Researcher: What surface does this 93-residue minibinder cover on its target, a thymidylate synthase/dCMP hydroxymethylase domain-containing protein from Streptosporangiales?

The target sequence is MADRGPVIEGPPLLFEIAALSRDDPILREHGDRSRLARPAGEDGRPGGREGASGGGARPDADQIRWVVDLLRARPWTTSAWISLAAPGEAGAPTAPTAPPAPTALAFRIRGCLLTLTAMFRAQNVHRAYLAYLPLREVQLHVAERLGLPSGPLRVFVDVPHLAVADADRVAAILASQPEPNAV

The starting binder is SFSLRLIITLKSKDGDEVTFTYSIDDDEDLSRVIAELLKLAKEDPDPDYLILILQALMIAKFIYDNNKGDDDGDDEIRIYMTEEQAEEFLRNQ

Predicted structure:
């Protein structure tokens, strides 16, 4: 989007990154050995860790606290969402290479699982995956604060796209072998 | 060890659904899944599916490559993708 070169656009995309990989016998047997059933404890630090925000892809401590308090009071709510990355609110990041942040995060408790939906206006196929690990960390943190296991991370993208200039790079990444110098 | 399950649902213009499930347990599995899905994208002339498949593959490769070396990386991740399924999924809550 920042580059004005030719772009191939796809239709809206929804996908889930399921956390079912944590259903191995250890998780099934006792849940509290994982962080699925326990509060985060010390990672949150008293008052939350303000320096951990990662450049617009993460809500701040006040937003997290608000969501946690709301879900504790009203577990069935559909109102536990956070608006993200508004220009000027997140300290106006100016790096031209920074990936776009999600515009909103919606947290829900369904089936005793904390589900997160992240909403993006657009994502470049070449770099979109870089946002997902930080989002998963936020999801796990909120789940730990609520004492709930984490559910799937759902992602909605209105305009997934690929700049033509990046097509060879995408093809090379997909063809690469995972060696120390692959990326 | 790390295992990734990739589940891709594509909906045809006639409304038919096709679901593909891939288990990726090693690098050869990942390479095979990439080759199969790229072949699928080439066989469907609809360019909209090309972008969806490329994004799914990039996500799966990133997740697998970054987790396969971890001692506690015994997680499985499902990725669902379909234009109509996205709308239906949101509607079903």
């Amino acid at each position: 989007m920042a580059d004005r070169g030719p772009v191939i656009e796809g239709p809206p995309l929804l996908f889930e990154i399921a956390a079912l990989s944590r259903d191995d016998p250890i998780l099934r047997e006792h849940g509290d050995r994982s962080r699925l059933a326990r509060p985060a404890g010390e990672d949150g630090r008293p008052g939350g860790r303000e320096g951990a925000s990662g450049g617009g892809a993460r809500p701040d401590a006040d937003q997290i606290r608000w969501v946690v308090d709301l879900l504790r009071a009203r577990p069935w709510t559909t109102s536990a969402w956070i608006s993200l990355a508004a220009p000027g609110e997140a300290g106006a990041p100016t790096a031209p290479t920074a990936p776009p942040a999600p515009t909103a995060l919606a947290f829900r408790i369904r089936g005793c699982l904390l589900t997160l939906t992240a909403m993006f206006r657009a994502q470049n196929v070449h770099r979109a995956y870089l946002a997902y690990l930080p989002l998963r960390e936020v999801q796990l943190h909120v789940a730990e604060r609520l004492g709930l296991p984490s559910g799937p991370l759902r992602v909605f993208v209105d305009v997934p796209h690929l700049a033509v200039a990046d097509a060879d790079r995408v093809a090379a990444i997909l063809a690469s072998q995972p060696e120390p110098n692959a990326v | 060890s790390f295992s990734l399950r990739l589940i891709i649902t594509l909906k045809s213009k006639d409304g038919d659904e096709v679901t593909f499930t891939y288990s990726i347990d090693d690098d050869e599995d990942l390479s095979r899944v990439i080759a199969e899905l790229l072949k699928l994208a080439k066989e469907d002339p609809d360019p909209d599916y090309l972008i969806l498949i490329l994004q799914a593959l990039m996500i799966a490769k990133f997740i697998y490559d970054n987790n396969k070396g971890d001692d506690d990386g015994d997680d499985e991740i499902r990725i669902y993708m379909t234009e109509e399924q996205a709308e239906e999924f949101l509607r079903n809550q």

Modeller: Its second helix lies across a largely hydrophobic patch including the target's L13, V125, Y129 and L174, while its third strand sits near target F15. All structures and outcomes here are computed, not measured. I use letters, as in L13, for target residues and plain position numbers for the binder. Each design is compared with the reference, the best so far.

Researcher: What does I to V at position 51 do?

Modeller: Predicted binding is unchanged. The pose shifts, but valine still meets I8, G10 and P160, so this helix position seems to tolerate a smaller branched side chain. The starting binder remains the reference.

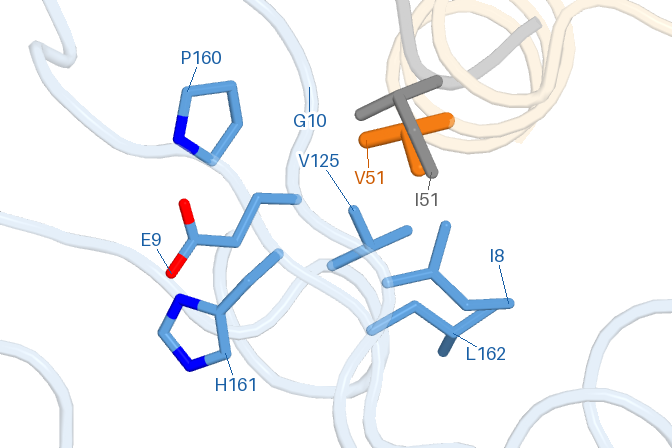
I to V at position 51 near target I8, G10 and P160, with the old side chain gray, the new orange and target residues blue. Here and below, any dashes link polar atoms that lie close in one sampled model; the text counts only contacts that most of the models share.

Researcher: And D to E at position 27, I to L at 77 and I to S at 79?

Modeller: That is expected to be a much weaker binder, with no reliable placement on the target. Before, position 27 touches P178, 77 grazes I17 and 79 rests against F15. Serine may give up that hydrophobic contact, but the three swaps cannot be separated.

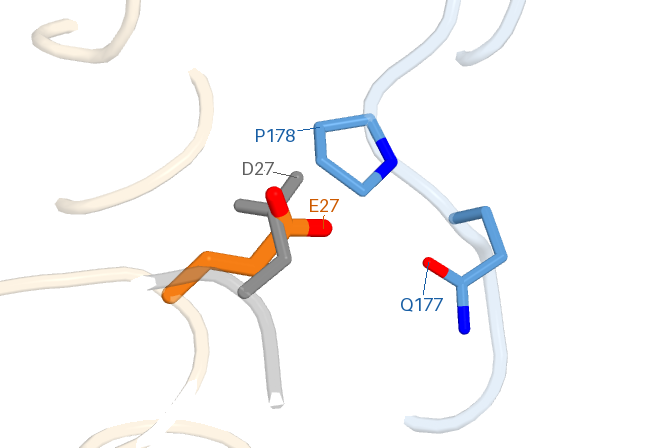
D to E at position 27, overlaid on the earlier pose, with target Q177 and P178.

Researcher: What about L to Q at position 57 with E to T at 76?

Modeller: Predicted binding stays about level. Glutamine keeps leucine's contact with L174. Strand position 76 gains a backbone hydrogen bond to A18, while 55 loses touch with V125. Neither swap is kept.

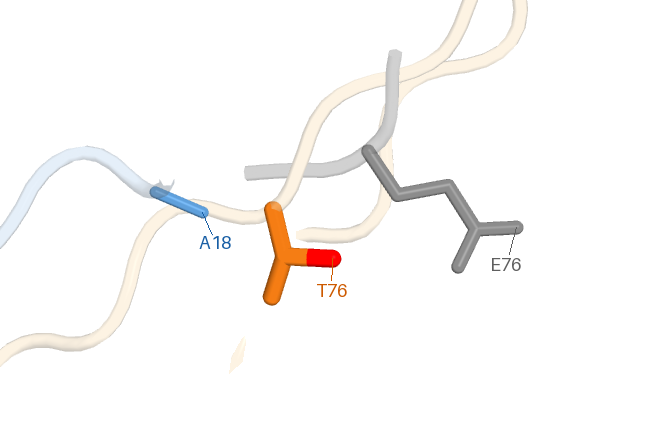
E to T at position 76 beside target A18, with the old binder overlaid on the new pose.

Researcher: D to E at position 65 and E to A at 83?

Modeller: Predicted binding is essentially unchanged, so the reference stands. Either acid at 65 touches P178, and position 83, in the third helix, has no lasting target contact before or after.

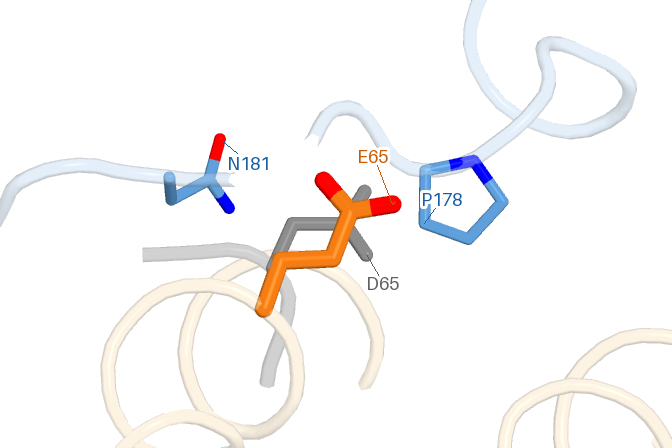
D to E at position 65, with target P178 and N181.

Researcher: How about F to L at position 62, D to S at 74 and I to E at 79?

Modeller: Predicted binding is greatly reduced, and the pose becomes uncertain. In the reference, helix position 62 meets Y129 and L133, while 74 only skims S21 and D24. Putting a charge at 79, against F15, is a plausible cause, though not an isolated one.

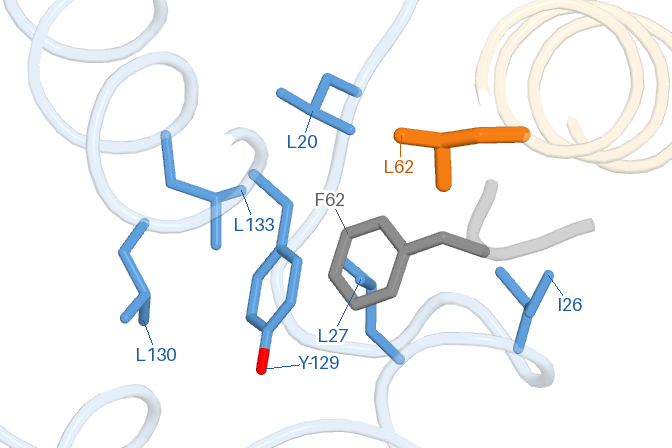
F to L at position 62, with target I26, Y129 and L133.

Researcher: D to E at position 74 with Y to F at 80?

Modeller: This design is predicted to bind more tightly and becomes the reference. Position 74 remains a light contact, now near L20, S21 and R22. Position 80 goes from brushing L14 to lying against it, with a hydrogen bond between their backbones. Dropping the hydroxyl may help the strand settle beside that leucine, but either swap could contribute.

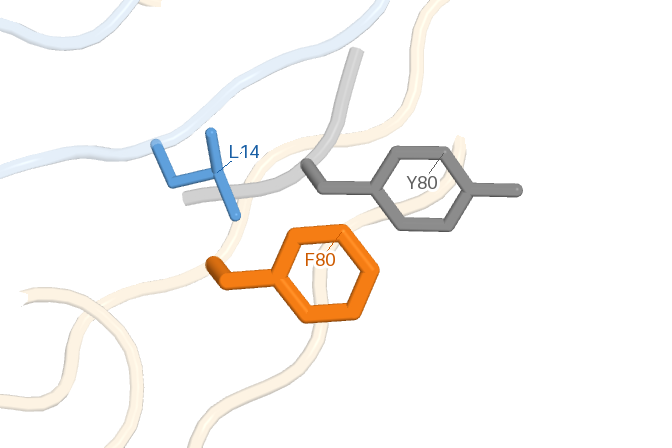
Y to F at position 80 beside target L14, with the old binder overlaid on the new pose.

Researcher: I to F at position 51, I to F at 77 and T to S at 82?

Modeller: It is expected to be a far weaker binder. Yet the ring at 51 adds E9, V125 and H161, and the one at 77 now presses on F15 and I17. Loop position 82 stays marginal. Position 52 loses L13 and 65 loses P178, so the extra bulk may unseat the helix.

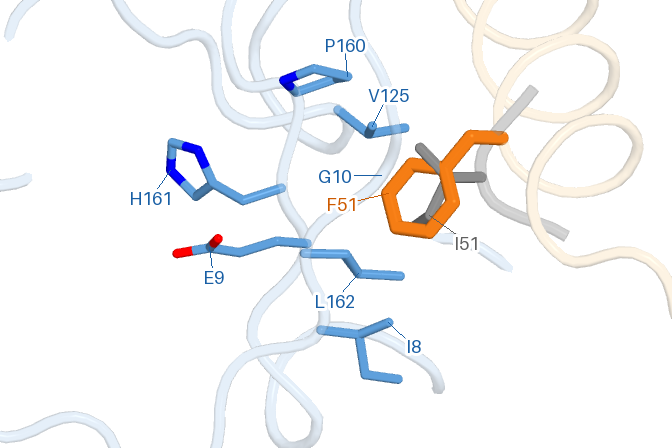
I to F at position 51, with target I8, V125, P160 and H161.

Researcher: D to G at position 48, F to I at 62 and D to I at 75?

Modeller: Predicted binding is improved, and all three enter the reference. Glycine loosens the contact with P11, and isoleucine at 62 keeps Y129 but gives up L133. Strand position 75 trades a hydrogen bond to A18's backbone and contact with L20 for I17 and P25, nonpolar partners that suit isoleucine. Position 2 also reaches P25, and 51 reaches L162. No single swap can take the credit.

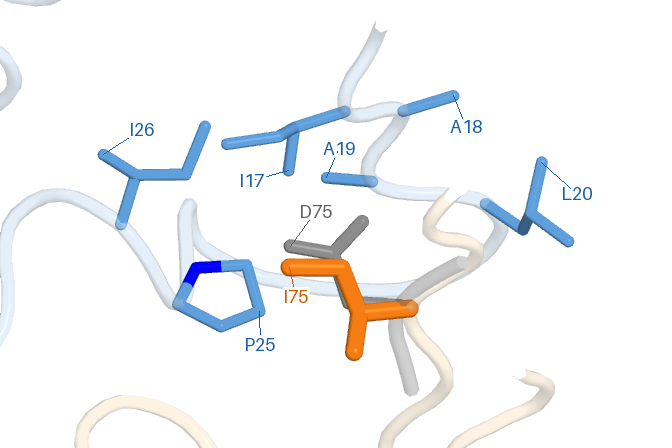
D to I at position 75, with target I17, A18, L20 and P25.

Researcher: I to Y at position 62?

Modeller: The design is predicted to bind more weakly. Tyrosine adds L133 to Y129, but positions 66, 67 and 68 lose hydrogen bonds to N181, P25 and P178. The larger side chain may displace the end of the helix and the following loop.

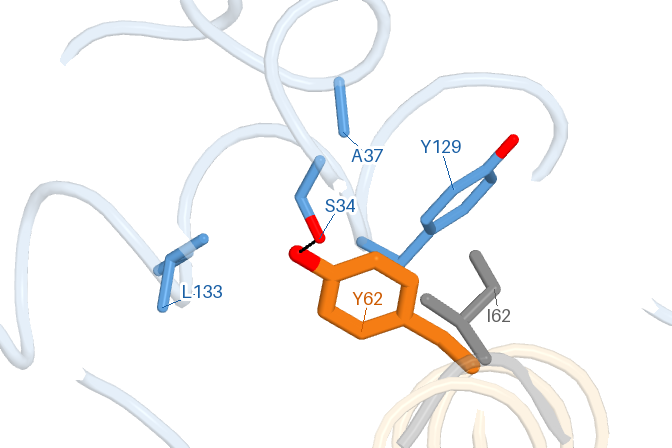
I to Y at position 62, with target Y129 and L133.

Researcher: I to K at position 77?

Modeller: Predicted binding falls sharply, leaving no dependable pose. Isoleucine sits against I17, and a charged lysine probably fits that hydrophobic spot poorly.

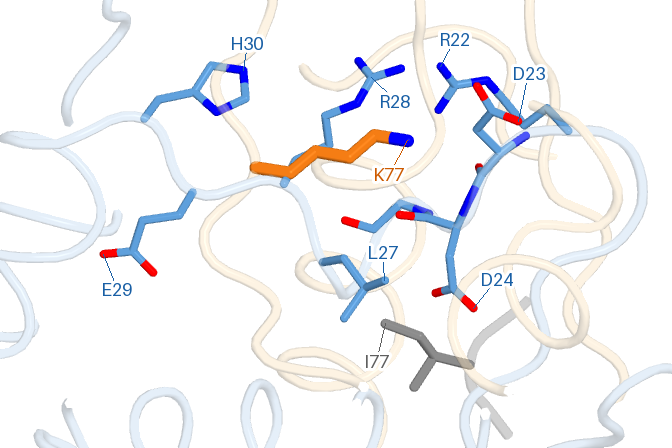
I to K at position 77, overlaid on the earlier pose, with target D24, P25 and R28.

Researcher: Q to F at position 55?

Modeller: This is expected to be a stronger binder, and it is the new reference. Glutamine, in the second helix, touches L13 and hydrogen-bonds to Q123 and Y132. Phenylalanine forfeits those bonds but nestles among L13, Q123, V125, A128 and P160, while position 58 gains V125. Filling this mostly nonpolar pocket appears to outweigh the lost bonds.

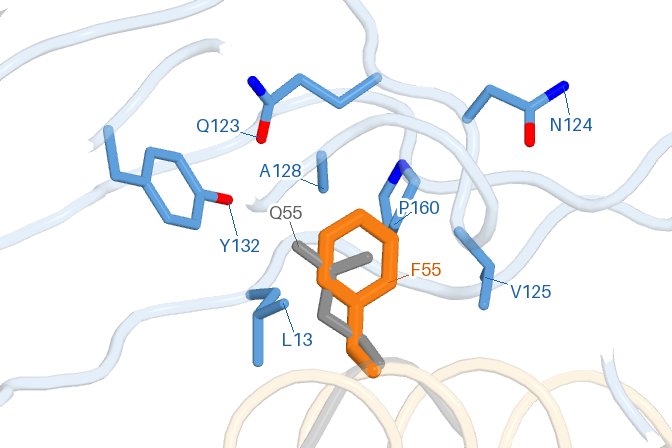
Q to F at position 55, with target L13, Q123, V125, A128 and P160.

Researcher: And I to Y at position 62 in this reference?

Modeller: Predicted binding is reduced. Tyrosine again reaches L133, and position 58 picks up Y129, but 58 loses V125, 63 loses Y129 and 27 loses Q177. Again, the ring seems to disturb other contacts.

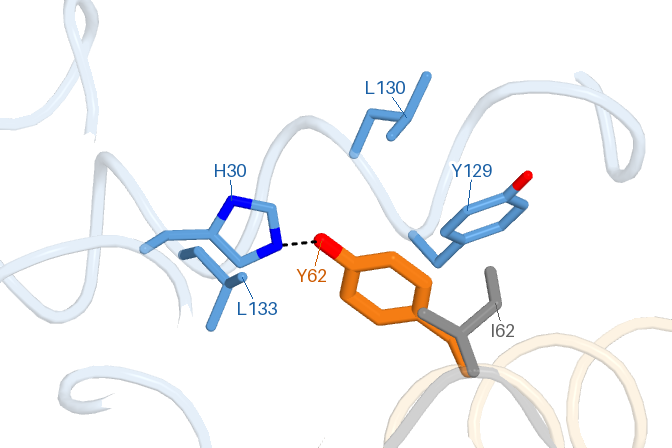
I to Y at position 62, with target H30, Y129 and L133.

Researcher: L to M at position 54, N to K at 66 and I to L at 79?

Modeller: That design is predicted to bind more weakly. Methionine firms up contact with L162 and V170. However, lysine touches E29 in place of asparagine's contact with H30 and hydrogen bonds to R28 and N181, and leucine only grazes F15. Either loss could matter.

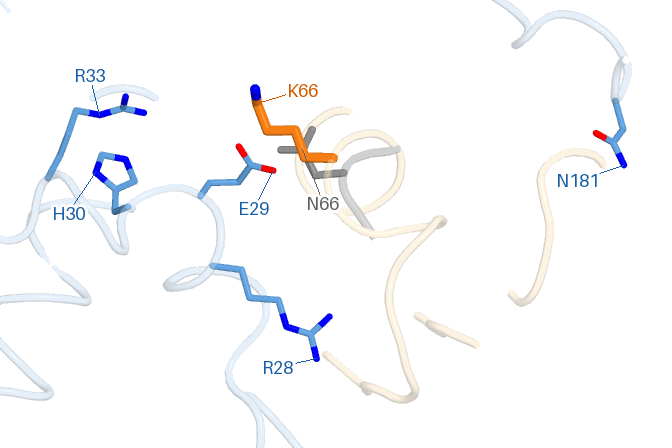
N to K at position 66, with target R28, E29, H30 and N181.

Researcher: Q to M at position 85?

Modeller: Predicted binding is about the same, so glutamine stays. This third-helix position exchanges a hydrogen bond to P12's backbone for nonpolar contact with P11, apparently an even trade.

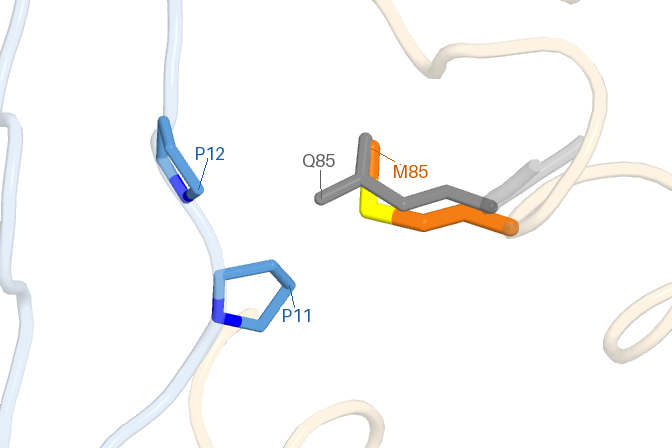
Q to M at position 85, with target P11 and P12.

Researcher: E to R at position 74?

Modeller: Predicted binding is strongly reduced. Arginine keeps the contact and backbone bond with L20 but loses the bonds to S21. Position 75 also loses I17, and 27 and 31 lose Q177. Reversing the charge near the target's R22 may disturb the strand.

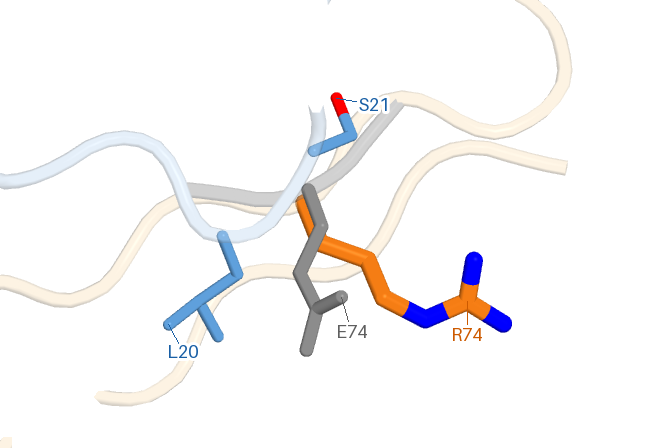
E to R at position 74, with target L20 and S21.

Researcher: R to K at position 5, L to M at 52 and I to P at 77?

Modeller: It is expected to be a much weaker binder, with no clear binding arrangement. Beforehand, position 5 skims L20, 52 meets P11 and L13, and 77 meets I17. Proline lacks a backbone NH and often disrupts strands, making it the likeliest of the three causes.

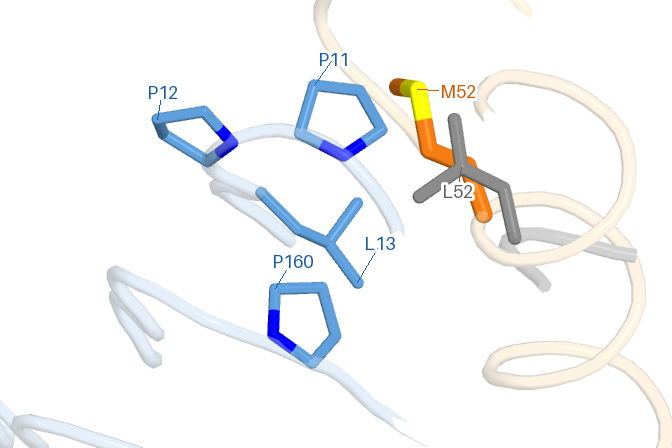
L to M at position 52, with target P11, L13 and P160.

Researcher: Which design is best overall?

Modeller: The one carrying D to G at 48, Q to F at 55, F to I at 62, D to E at 74, D to I at 75 and Y to F at 80. It is predicted to bind far more tightly than the start, with a confidently modelled interface.

Its sequence is SFSLRLIITLKSKDGDEVTFTYSIDDDEDLSRVIAELLKLAKEDPDPGYLILILFALMIAKIIYDNNKGDDDGEIEIRIFMTEEQAEEFLRNQ

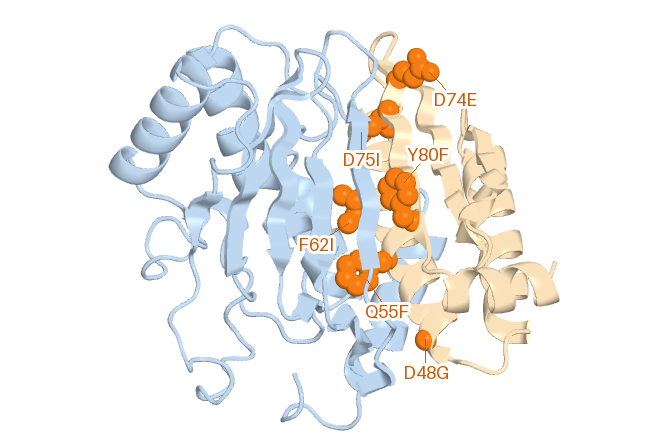
The final complex, with the target pale blue, the binder pale orange and side chains that differ from the start as orange spheres.

Researcher: What does this target want from a binder?

Modeller: The predictions favor a hydrophobic helix face: isoleucine or valine at 51, phenylalanine at 55 between L13 and V125, and isoleucine over tyrosine at 62 against Y129. Leucine at 52 and methionine at 58 complete that face, though neither is varied alone.

Alongside, they favor a strand pairing backbone to backbone with the target between L14 and S21. The best design has isoleucines at 75, 77 and 79 covering P25, I17 and F15, phenylalanine at 80 against L14, and a hydrogen-bonding asparagine at 66 on the rim.

The clearest swaps to avoid are lysine at 77, arginine at 74 and tyrosine at 62. Polar residues at 79, proline at 77 and phenylalanine at 51 or 77 are suspect, but appear only in combinations. Extra bulk seems to help only where it leaves the surrounding contacts in place.